Q: What surface does the binder cover on this target, a DUF2442 domain-containing protein from Comamonadaceae?

Target sequence: MTAGQSTITAVTALADGVLQLTFADGETVRVDVKPIIGRHPTLRELADPAVFSRAAVGEWGGTVTWGADALELAADNLRARAAQ

Starting binder sequence: GISEEEFKRRFHEALKSLGGERLESPKVKELLKNAKGAIEDGDGSPIFIFEIPREDAKEVKEIFSEVFILIARNENEIIFDLKNGKELVFRIV

The two are predicted to dock like this:
């Protein structure tokens, strides 16, 4: 099922672990990903601003990726977190 | 930490509260039957952890994404939100 899922068209890495995301429907949100990073040691490299600043839109807009798909955060989860 | 039997019991309890029939497929049962599992808790939000071989990673991601919201993936882990304050992690070994 792909229709109606969150599709990212743009991502900007902001200060302090925040991502700004634009979705295909035009909505723009900001999400603090520090809680995700803090809960999962395997994601701790994202705490380094030099790594974090390289956030990119993943294939088909379903994720935010780092390192050419070595690490990804899912668009649906990010959008849900922004609504909280 | 806990015995394999207690781990399976807690995991199945969590699945039942989420309408676990979606995970009753033969493929899911096969994947979980041989998986080594654990629970990490200490902040009140337990994480169910399974170890899987790398050759299963793509299929695990595909199957469990049909039921749970993916949080994150890297080369070593696939992380899902169970929606009840708990998380499901597949560690790729």
């Amino acid at each position: 099922m792909t229709a109606g899922q969150s599709t990212i068209t743009a991502v900007t890495a902001l200060a302090d672990g925040v991502l700004q995301l634009t979705f295909a429907d035009g909505e723009t949100v900001r999400v603090d990903v520090k809680p995700i990073i803090g809960r999962h040691p395997t994601l701790r490299e994202l705490a380094d601003p030099a790594v974090f600043s390289r956030a990119a839109v993943g294939e088909w807009g379903g994720t935010v990726t780092w390192g050419a798909d070595a690490l990804e955060l899912a668009a649906d989860n990010l959008r849900a977190r922004a609504a909280q | 930490g806990i015995s394999e039997e207690e781990f399976k019991r807690r995991f199945h309890e969590a699945l039942k509260s989420l309408g676990g029939e979606r995970l009753e497929s033969p493929k899911v049962k096969e994947l979980l039957k041989n998986a080594k599992g654990a629970i990490e808790d200490g902040d009140g939000s337990p994480i169910f952890i399974f170890e899987i071989p790398r050759e299963d990673a793509k299929e695990v991601k595909e199957i469990f994404s049909e039921v749970f919201i993916l949080i994150a993936r890297n080369e070593n882990e696939i992380i899902f939100d169970l929606k009840n304050g708990k998380e499901l992690v597949f560690r790729i070994v």

A: It covers a target strand running from Ala70 to Ala74, a loop from His40 to Leu43, and the helical residues Arg39 and Asn77. The third strand of this 93-residue minibinder pairs with the target strand through backbone hydrogen bonds. Every structure and outcome here comes from a prediction model, with nothing measured. Each mutant is built from, and compared with, the incumbent, the best binder so far.

Q: Would Leu70 to Arg change the predicted binding?

A: Yes, it becomes far weaker. Binder Leu70, in the third strand, rests against target Ala74, and with arginine the model cannot place the binder reliably. A long, charged side chain probably suits that small nonpolar patch poorly.

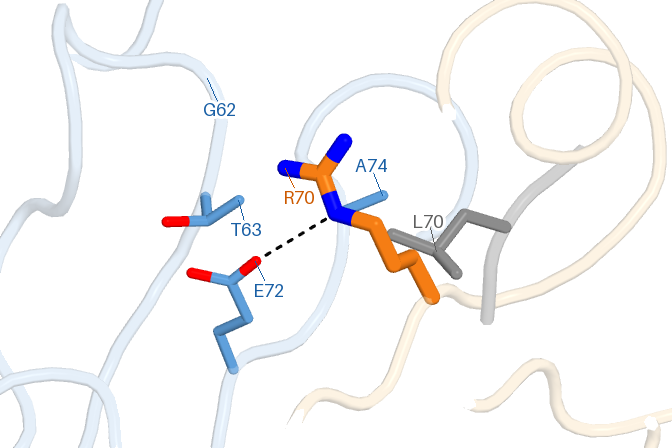
Leu70 to Arg near target Glu72 and Ala74, with the old side chain gray, the new one orange and target residues blue. Only one of the repeated predictions is pictured each time, with dashes for its possible hydrogen bonds; the text follows the consensus of the predictions, so the two can differ.

Q: Is a mutant with Leu70 to Tyr, Ala72 to Val, Arg73 to Ile and Glu87 to Asp predicted to be better, worse or tied?

A: Far worse, with no dependable complex. The original residues meet target Ala74, Leu43, Glu72 and Arg39, respectively. Isoleucine cannot form Arg73's salt bridge, and aspartate shortens the reach of Glu87 from the fifth strand, but no single mutation can be blamed.

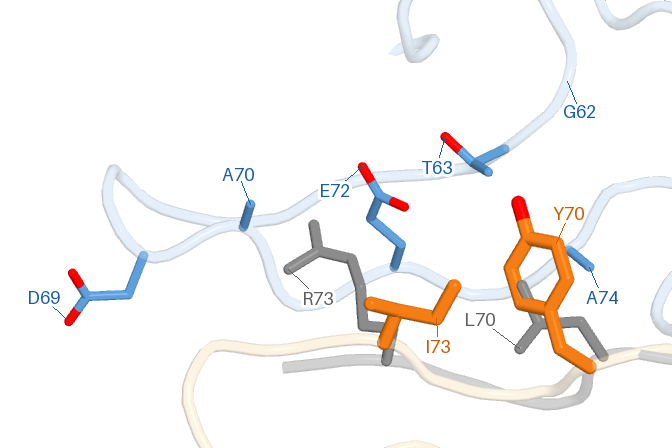
Arg73 to Ile and Leu70 to Tyr near target Asp69, Glu72 and Ala74.

Q: Is Ala72 to Thr expected to keep, gain or lose binding?

A: It is likely to lose a great deal. Binder Ala72 sits against target Leu43, and threonine leaves the binding arrangement uncertain. Its branched, polar side chain may fit badly in a snug, nonpolar spot.

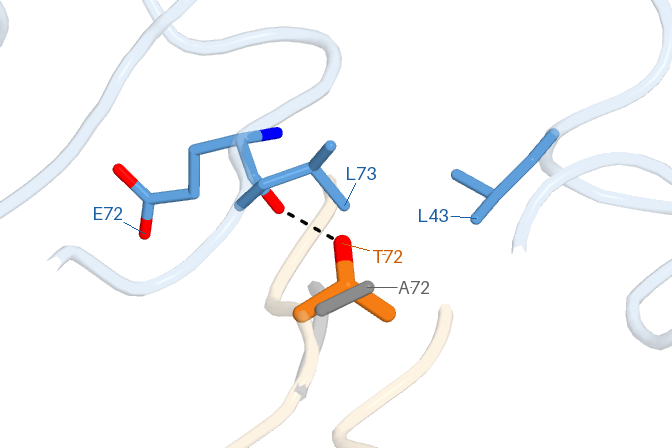
Ala72 to Thr near target Leu43 and Leu73.

Q: Would Ala72 to Met with Glu77 to Asp bind any differently?

A: Yes, more weakly in the prediction. Methionine keeps the contact with target Leu43 and also reaches target Leu73. In the fourth strand, the shorter aspartate still touches target Thr42 but loses glutamate's hydrogen bond to it. Either crowding or that lost bond could be responsible.

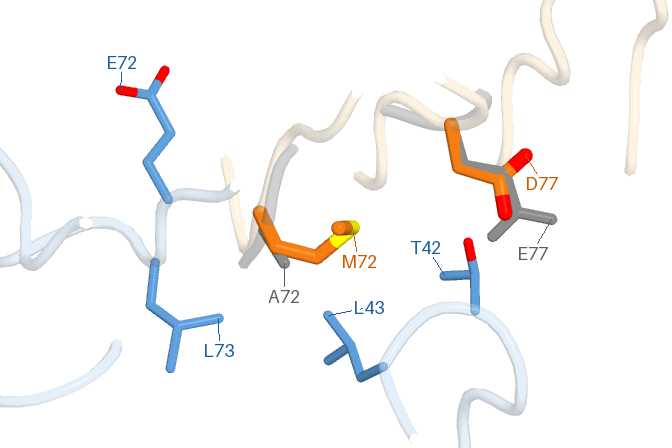
Ala72 to Met and Glu77 to Asp near target Thr42, Leu43 and Leu73.

Q: Better, worse or a tie for Arg73 to Glu?

A: Far worse, as modelled, with no settled placement. Binder Arg73 hydrogen-bonds to the backbone of target Asp69, and both pairs backbones and forms a salt bridge with target Glu72. Glutamate presumably brings repulsion to this acidic patch.

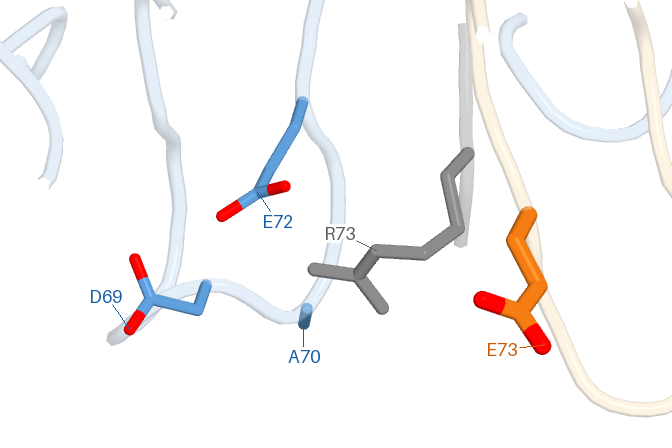
Arg73 to Glu near target Asp69 and Glu72.

Q: Should a mutant with Ile71 to Val, Glu77 to Val, Ile79 to Leu and Asp81 to Tyr keep, gain or lose binding?

A: A heavy loss is expected, and the docking becomes unreliable. In the incumbent, Ile71 pairs with target Ala74 and touches target Asn77, which binder Asp81 only grazes, while Ile79 lies against target His40. Valine cannot make Glu77's side-chain hydrogen bond to target Thr42, though that is just one possible cause.

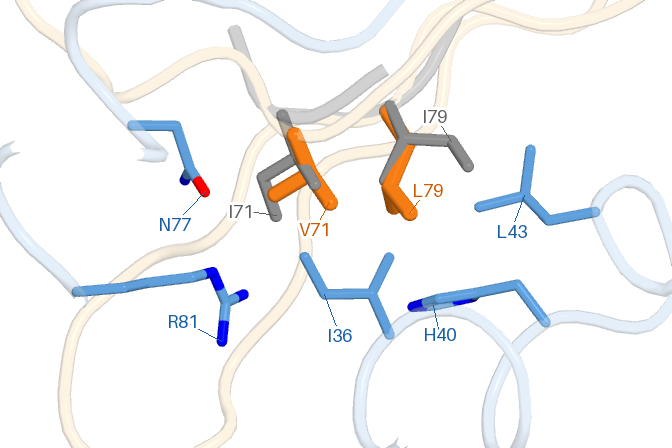
Ile71 to Val and Ile79 to Leu near target Ile36, His40 and Asn77.

Q: Would Arg73 to Leu alter binding?

A: Yes, it is predicted to be far weaker, without a trustworthy complex. Leucine brings no negative charge to target Asp69 and Glu72, yet fares badly as glutamate does. This suggests that arginine's own charge and hydrogen bonding matter.

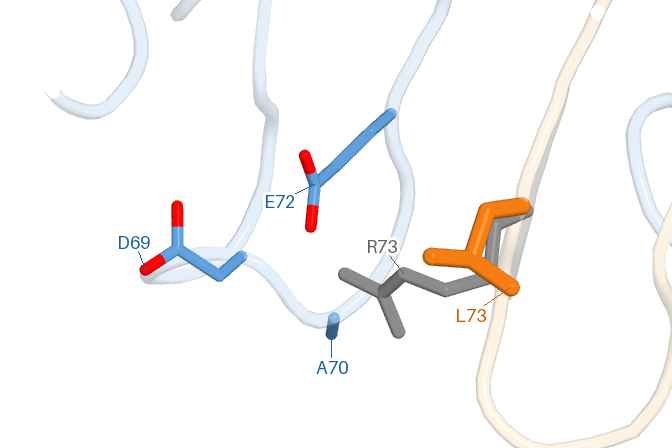
Arg73 to Leu near target Asp69 and Glu72.

Q: How would you tag Asn76 to Glu: better, worse or tie?

A: Better in the prediction, so it becomes the incumbent. Binder Asn76, in the loop after the third strand, has no lasting contact with the target. The longer glutamate reaches target Thr42, which plausibly explains the gain.

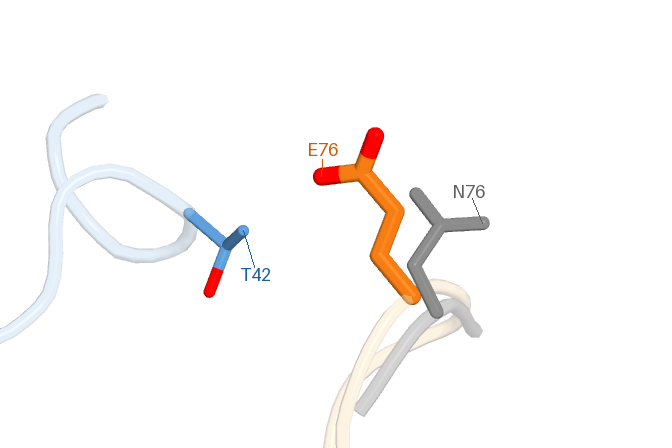
Asn76 to Glu near target Thr42.

Q: Is binding likely to be kept, gained or lost with Ile47 to Leu, Ile69 to Leu, Asn74 to Trp and Glu77 to His?

A: Lost by a wide margin, in a prediction that finds no clear docking. The incumbent's Ile47 skims target Arg39, Ile69 touches target Asn77, and Asn74 and Glu77 hydrogen-bond to target Thr42. Bulky rings may disrupt that polar cluster, but their effect is not isolated.

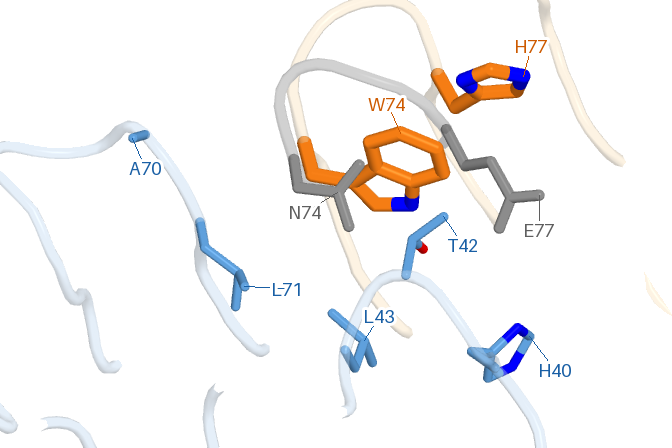
Asn74 to Trp and Glu77 to His near target Thr42 and Leu71.

Q: Would Ser45 to Ile, Ile69 to Thr, Asn74 to Thr and Lys86 to Ile together make a difference?

A: Yes, predicted binding is stronger, and this mutant becomes the incumbent. Thr74 gives up asparagine's bond to the backbone of target Thr42, but still hydrogen-bonds to that residue, now nestles against it, and stays on target Leu71. Thr69 keeps the contact with target Asn77, Ile45 only brushes target Arg39, as serine does, and position 86 stays out of contact.

Elsewhere, binder Asp41 replaces Asp43 in a salt bridge with target Arg39, and binder Glu75 reaches target Ala70. At target Thr42, binder Glu76 loses its packing and Glu77 its hydrogen bond. The credit belongs to the set as a whole.

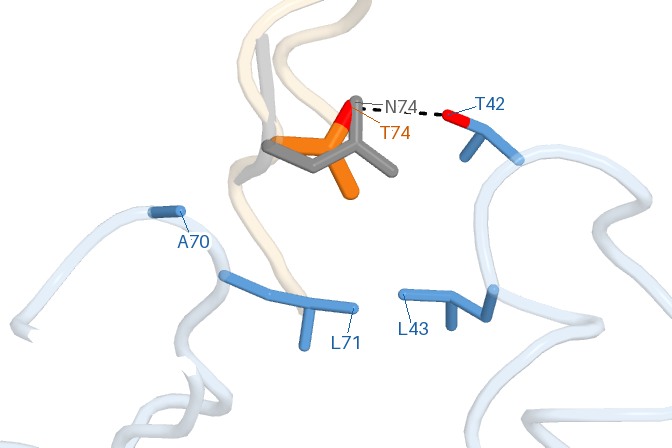
Asn74 to Thr near target Thr42 and Leu71.

Q: Does Leu70 to Pro with Thr74 to Asn come out better, worse or tied?

A: Worse, as computed. Proline only grazes target Ala74 and Asn77, while asparagine regains its bond to the backbone of target Thr42 but loses threonine's packing there. The hydrogen bond to Thr42 from binder Glu76 gives way to one from Glu77, and binder Glu75 leaves target Ala70. Looser packing at either mutated site might explain the drop.

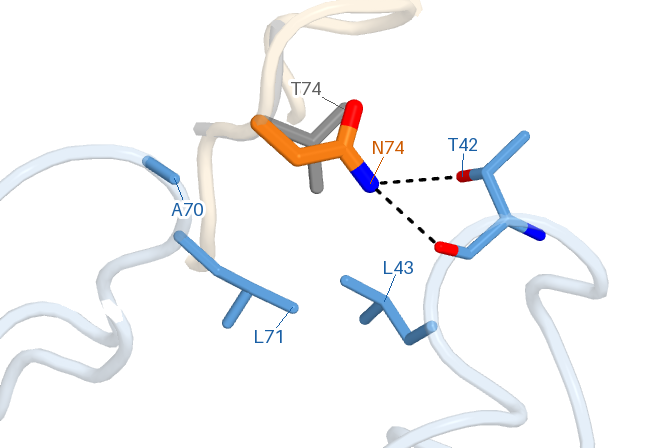
Thr74 to Asn near target Thr42 and Leu71.

Q: Is Glu77 to Pro expected to keep, gain or lose binding?

A: It is likely to lose heavily, leaving the binder's position unresolved. Binder Glu77 leans on target Thr42 from the fourth strand. Proline lacks a backbone NH and restricts the chain, so it may distort the strand as well as remove that contact.

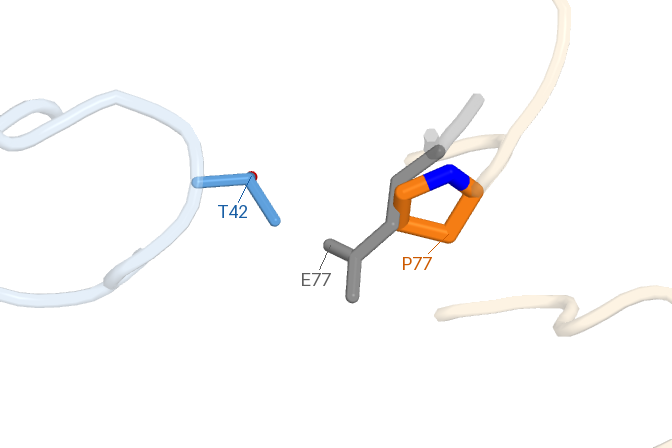
Glu77 to Pro near target Thr42.

Q: Would Gly42 to Lys with Pro46 to Glu change binding?

A: Yes, it is modelled as stronger, giving a new incumbent. Where glycine makes no steady contact, Lys42 in the first strand lies along target Arg39 and hydrogen-bonds to its backbone. Position 46, in the second strand, stays clear of the target.

Binder Ile45, Ile47 and Ile71 also settle against target Arg39, His40 and Ile36, respectively, while binder Asp41 loses Arg39 and Glu75 loses target Ala70. Lysine is the visible addition, but replacing proline could help the second strand sit better.

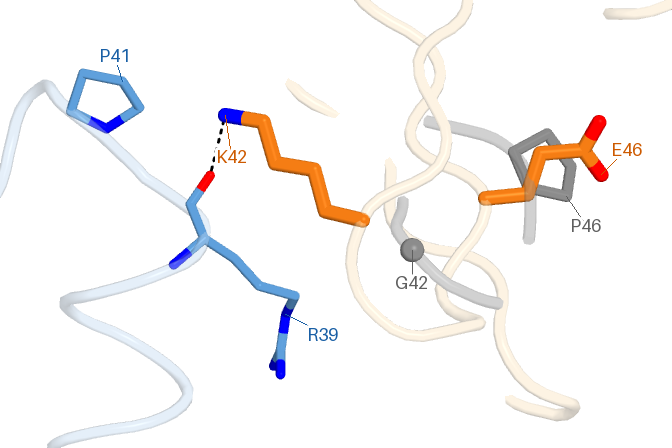
Gly42 to Lys and Pro46 to Glu near target Arg39 and Pro41.

Q: Better, worse or a tie for Ile47 to Asp, Thr69 to Asn, Thr74 to Tyr and Glu87 to Asn?

A: Far worse in the prediction, with no convincing complex. Ile47's nonpolar contact with target His40 and Glu87's salt bridge to target Arg39 both lose the chemistry they depend on. The threonines, at target Asp76 and Asn77 and at target Thr42 and Leu71, change too, so the causes cannot be separated.

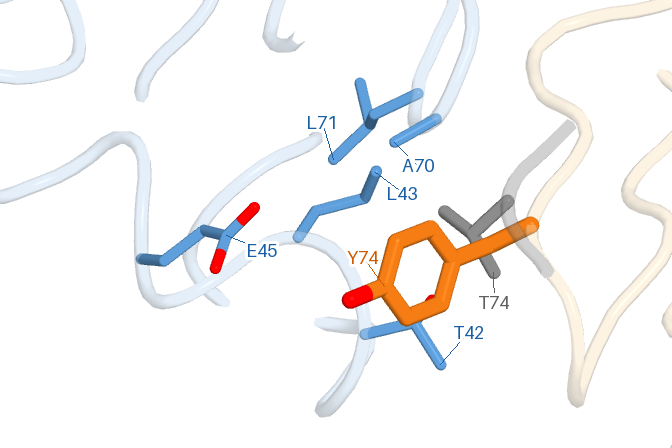
Thr74 to Tyr near target Thr42 and Leu71.

Q: Should Ala72 to Lys with Glu76 to Gln keep, gain or lose binding?

A: A large loss is expected, and no firm arrangement emerges. Lysine puts length and charge where alanine meets target Leu43. Glutamine could in principle retain Glu76's hydrogen bond to target Thr42, making lysine the likelier cause, though that is an inference.

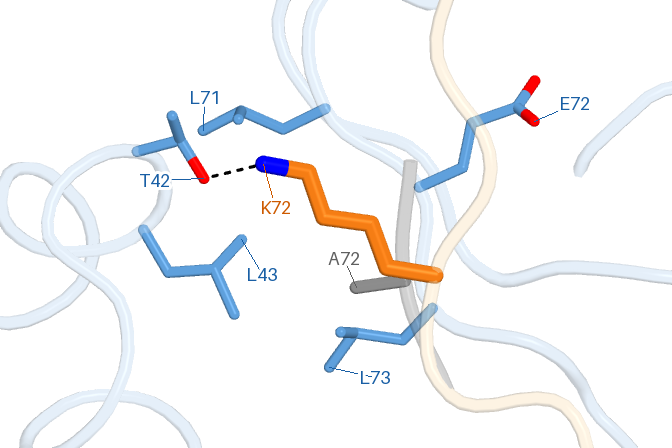
Ala72 to Lys near target Thr42, Leu43 and Leu73.

Q: Would Ile47 to Ala, Ala72 to Leu, Glu76 to Met and Glu87 to His bind differently?

A: Yes, far more weakly, as predicted. Leu72 touches target His40 as well as Leu43, but Ala47 falls short of His40, and Met76 loses the hydrogen bond to target Thr42. His87 makes neither glutamate's salt bridge to target Arg39 nor its hydrogen bond to His40. Binder Lys42 and Ile71 also lose packing. These scattered losses probably outweigh leucine's extra reach.

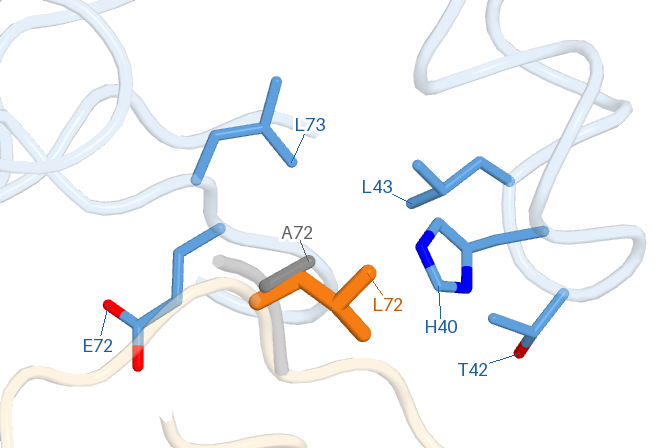
Ala72 to Leu near target His40 and Leu43.

Q: Which tag fits His12 to Glu with Leu70 to Pro: better, worse or tie?

A: A predicted tie, so the incumbent stays. Position 12, in the first helix, contacts the target with neither side chain. Proline merely brushes target Ala74 and Asn77, so leucine's fuller contact seems dispensable. That points toward Thr74 to Asn as the cause of the earlier drop with this proline, although the backgrounds differ.

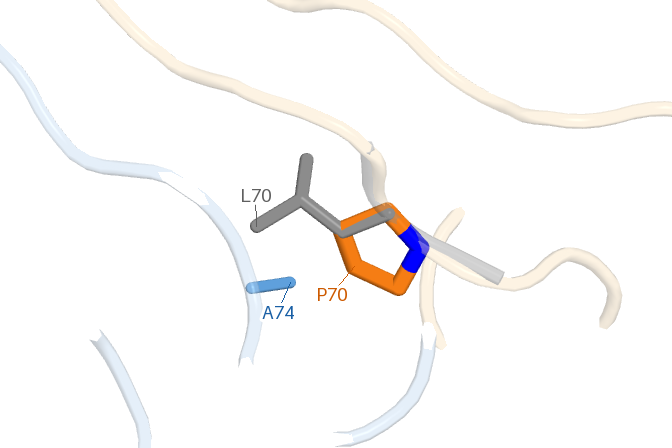
Leu70 to Pro near target Ala74.

Q: Is His12 to Glu with Val60 to Ile likely to keep, gain or lose binding?

A: It is expected to keep about the same binding, and the incumbent stands. Both positions are in binder helices and make no steady contact with the target before or after, which fits the lack of effect.

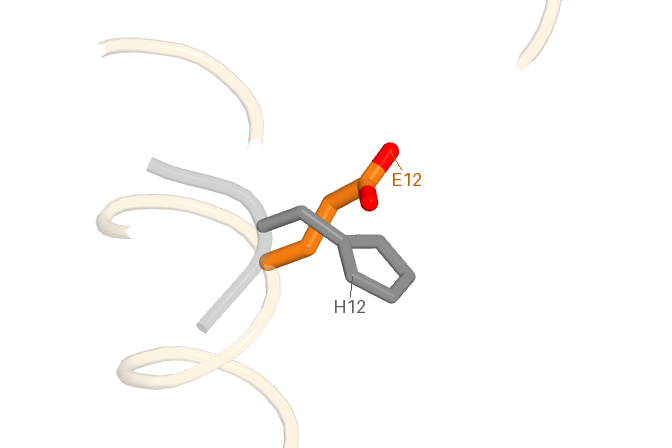
His12 to Glu, with no target residue close enough to draw.

Q: Would Lys42 to Gln, Ile71 to Lys, Arg73 to Val and Thr74 to Tyr shift binding?

A: Yes, the prediction is far weaker, with the binder's placement in doubt. The incumbent's Lys42 holds target Arg39, Ile71 touches target Ile36 and Asn77, Arg73 forms salt bridges with target Asp69 and Glu72, and Thr74 bonds to target Thr42. Losing Arg73 might suffice, given the single mutants there, but the others may contribute.

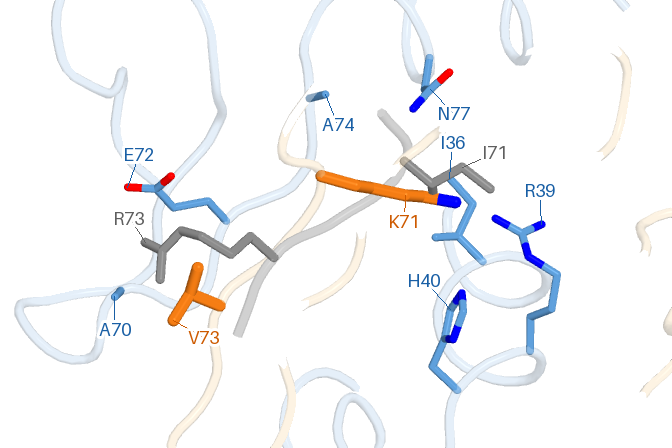
Ile71 to Lys and Arg73 to Val near target Ile36, Glu72 and Asn77.

Q: Which design is best overall?

A: The incumbent carrying Gly42 to Lys, Ser45 to Ile, Pro46 to Glu, Ile69 to Thr, Asn74 to Thr, Asn76 to Glu and Lys86 to Ile. It is predicted to bind far better than the start, with a confidently modelled interface.

Its sequence: GISEEEFKRRFHEALKSLGGERLESPKVKELLKNAKGAIEDKDGIEIFIFEIPREDAKEVKEIFSEVFTLIARTEEEIIFDLKNGIELVFRIV

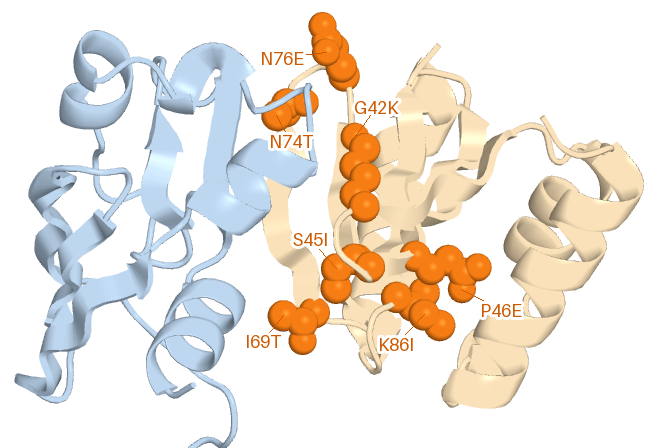
The final complex, with the target pale blue, the binder pale orange and side chains that differ from the start as orange spheres.

Q: What does this target want from a binder?

A: The predictions favor a strand paired with the target's own through binder Ile71 and Arg73. The clearest side-chain preferences are arginine at 73, facing acidic target Asp69 and Glu72, and small, nonpolar alanine at 72, against target Leu43. Position 70 accepts leucine and apparently proline.

Around target Thr42, they favor glutamate at binder 76 and 77, with compact, polar threonine at 74. On less direct evidence, target Arg39 and His40 suit binder Lys42 and Glu87 for polar bonds, and isoleucines at 45, 47 and 79 for packing.

They argue against replacing Arg73, enlarging Ala72, or putting arginine at 70 or proline at 77. Aromatic rings at 74 also look unfavorable, though they appear only alongside other mutations.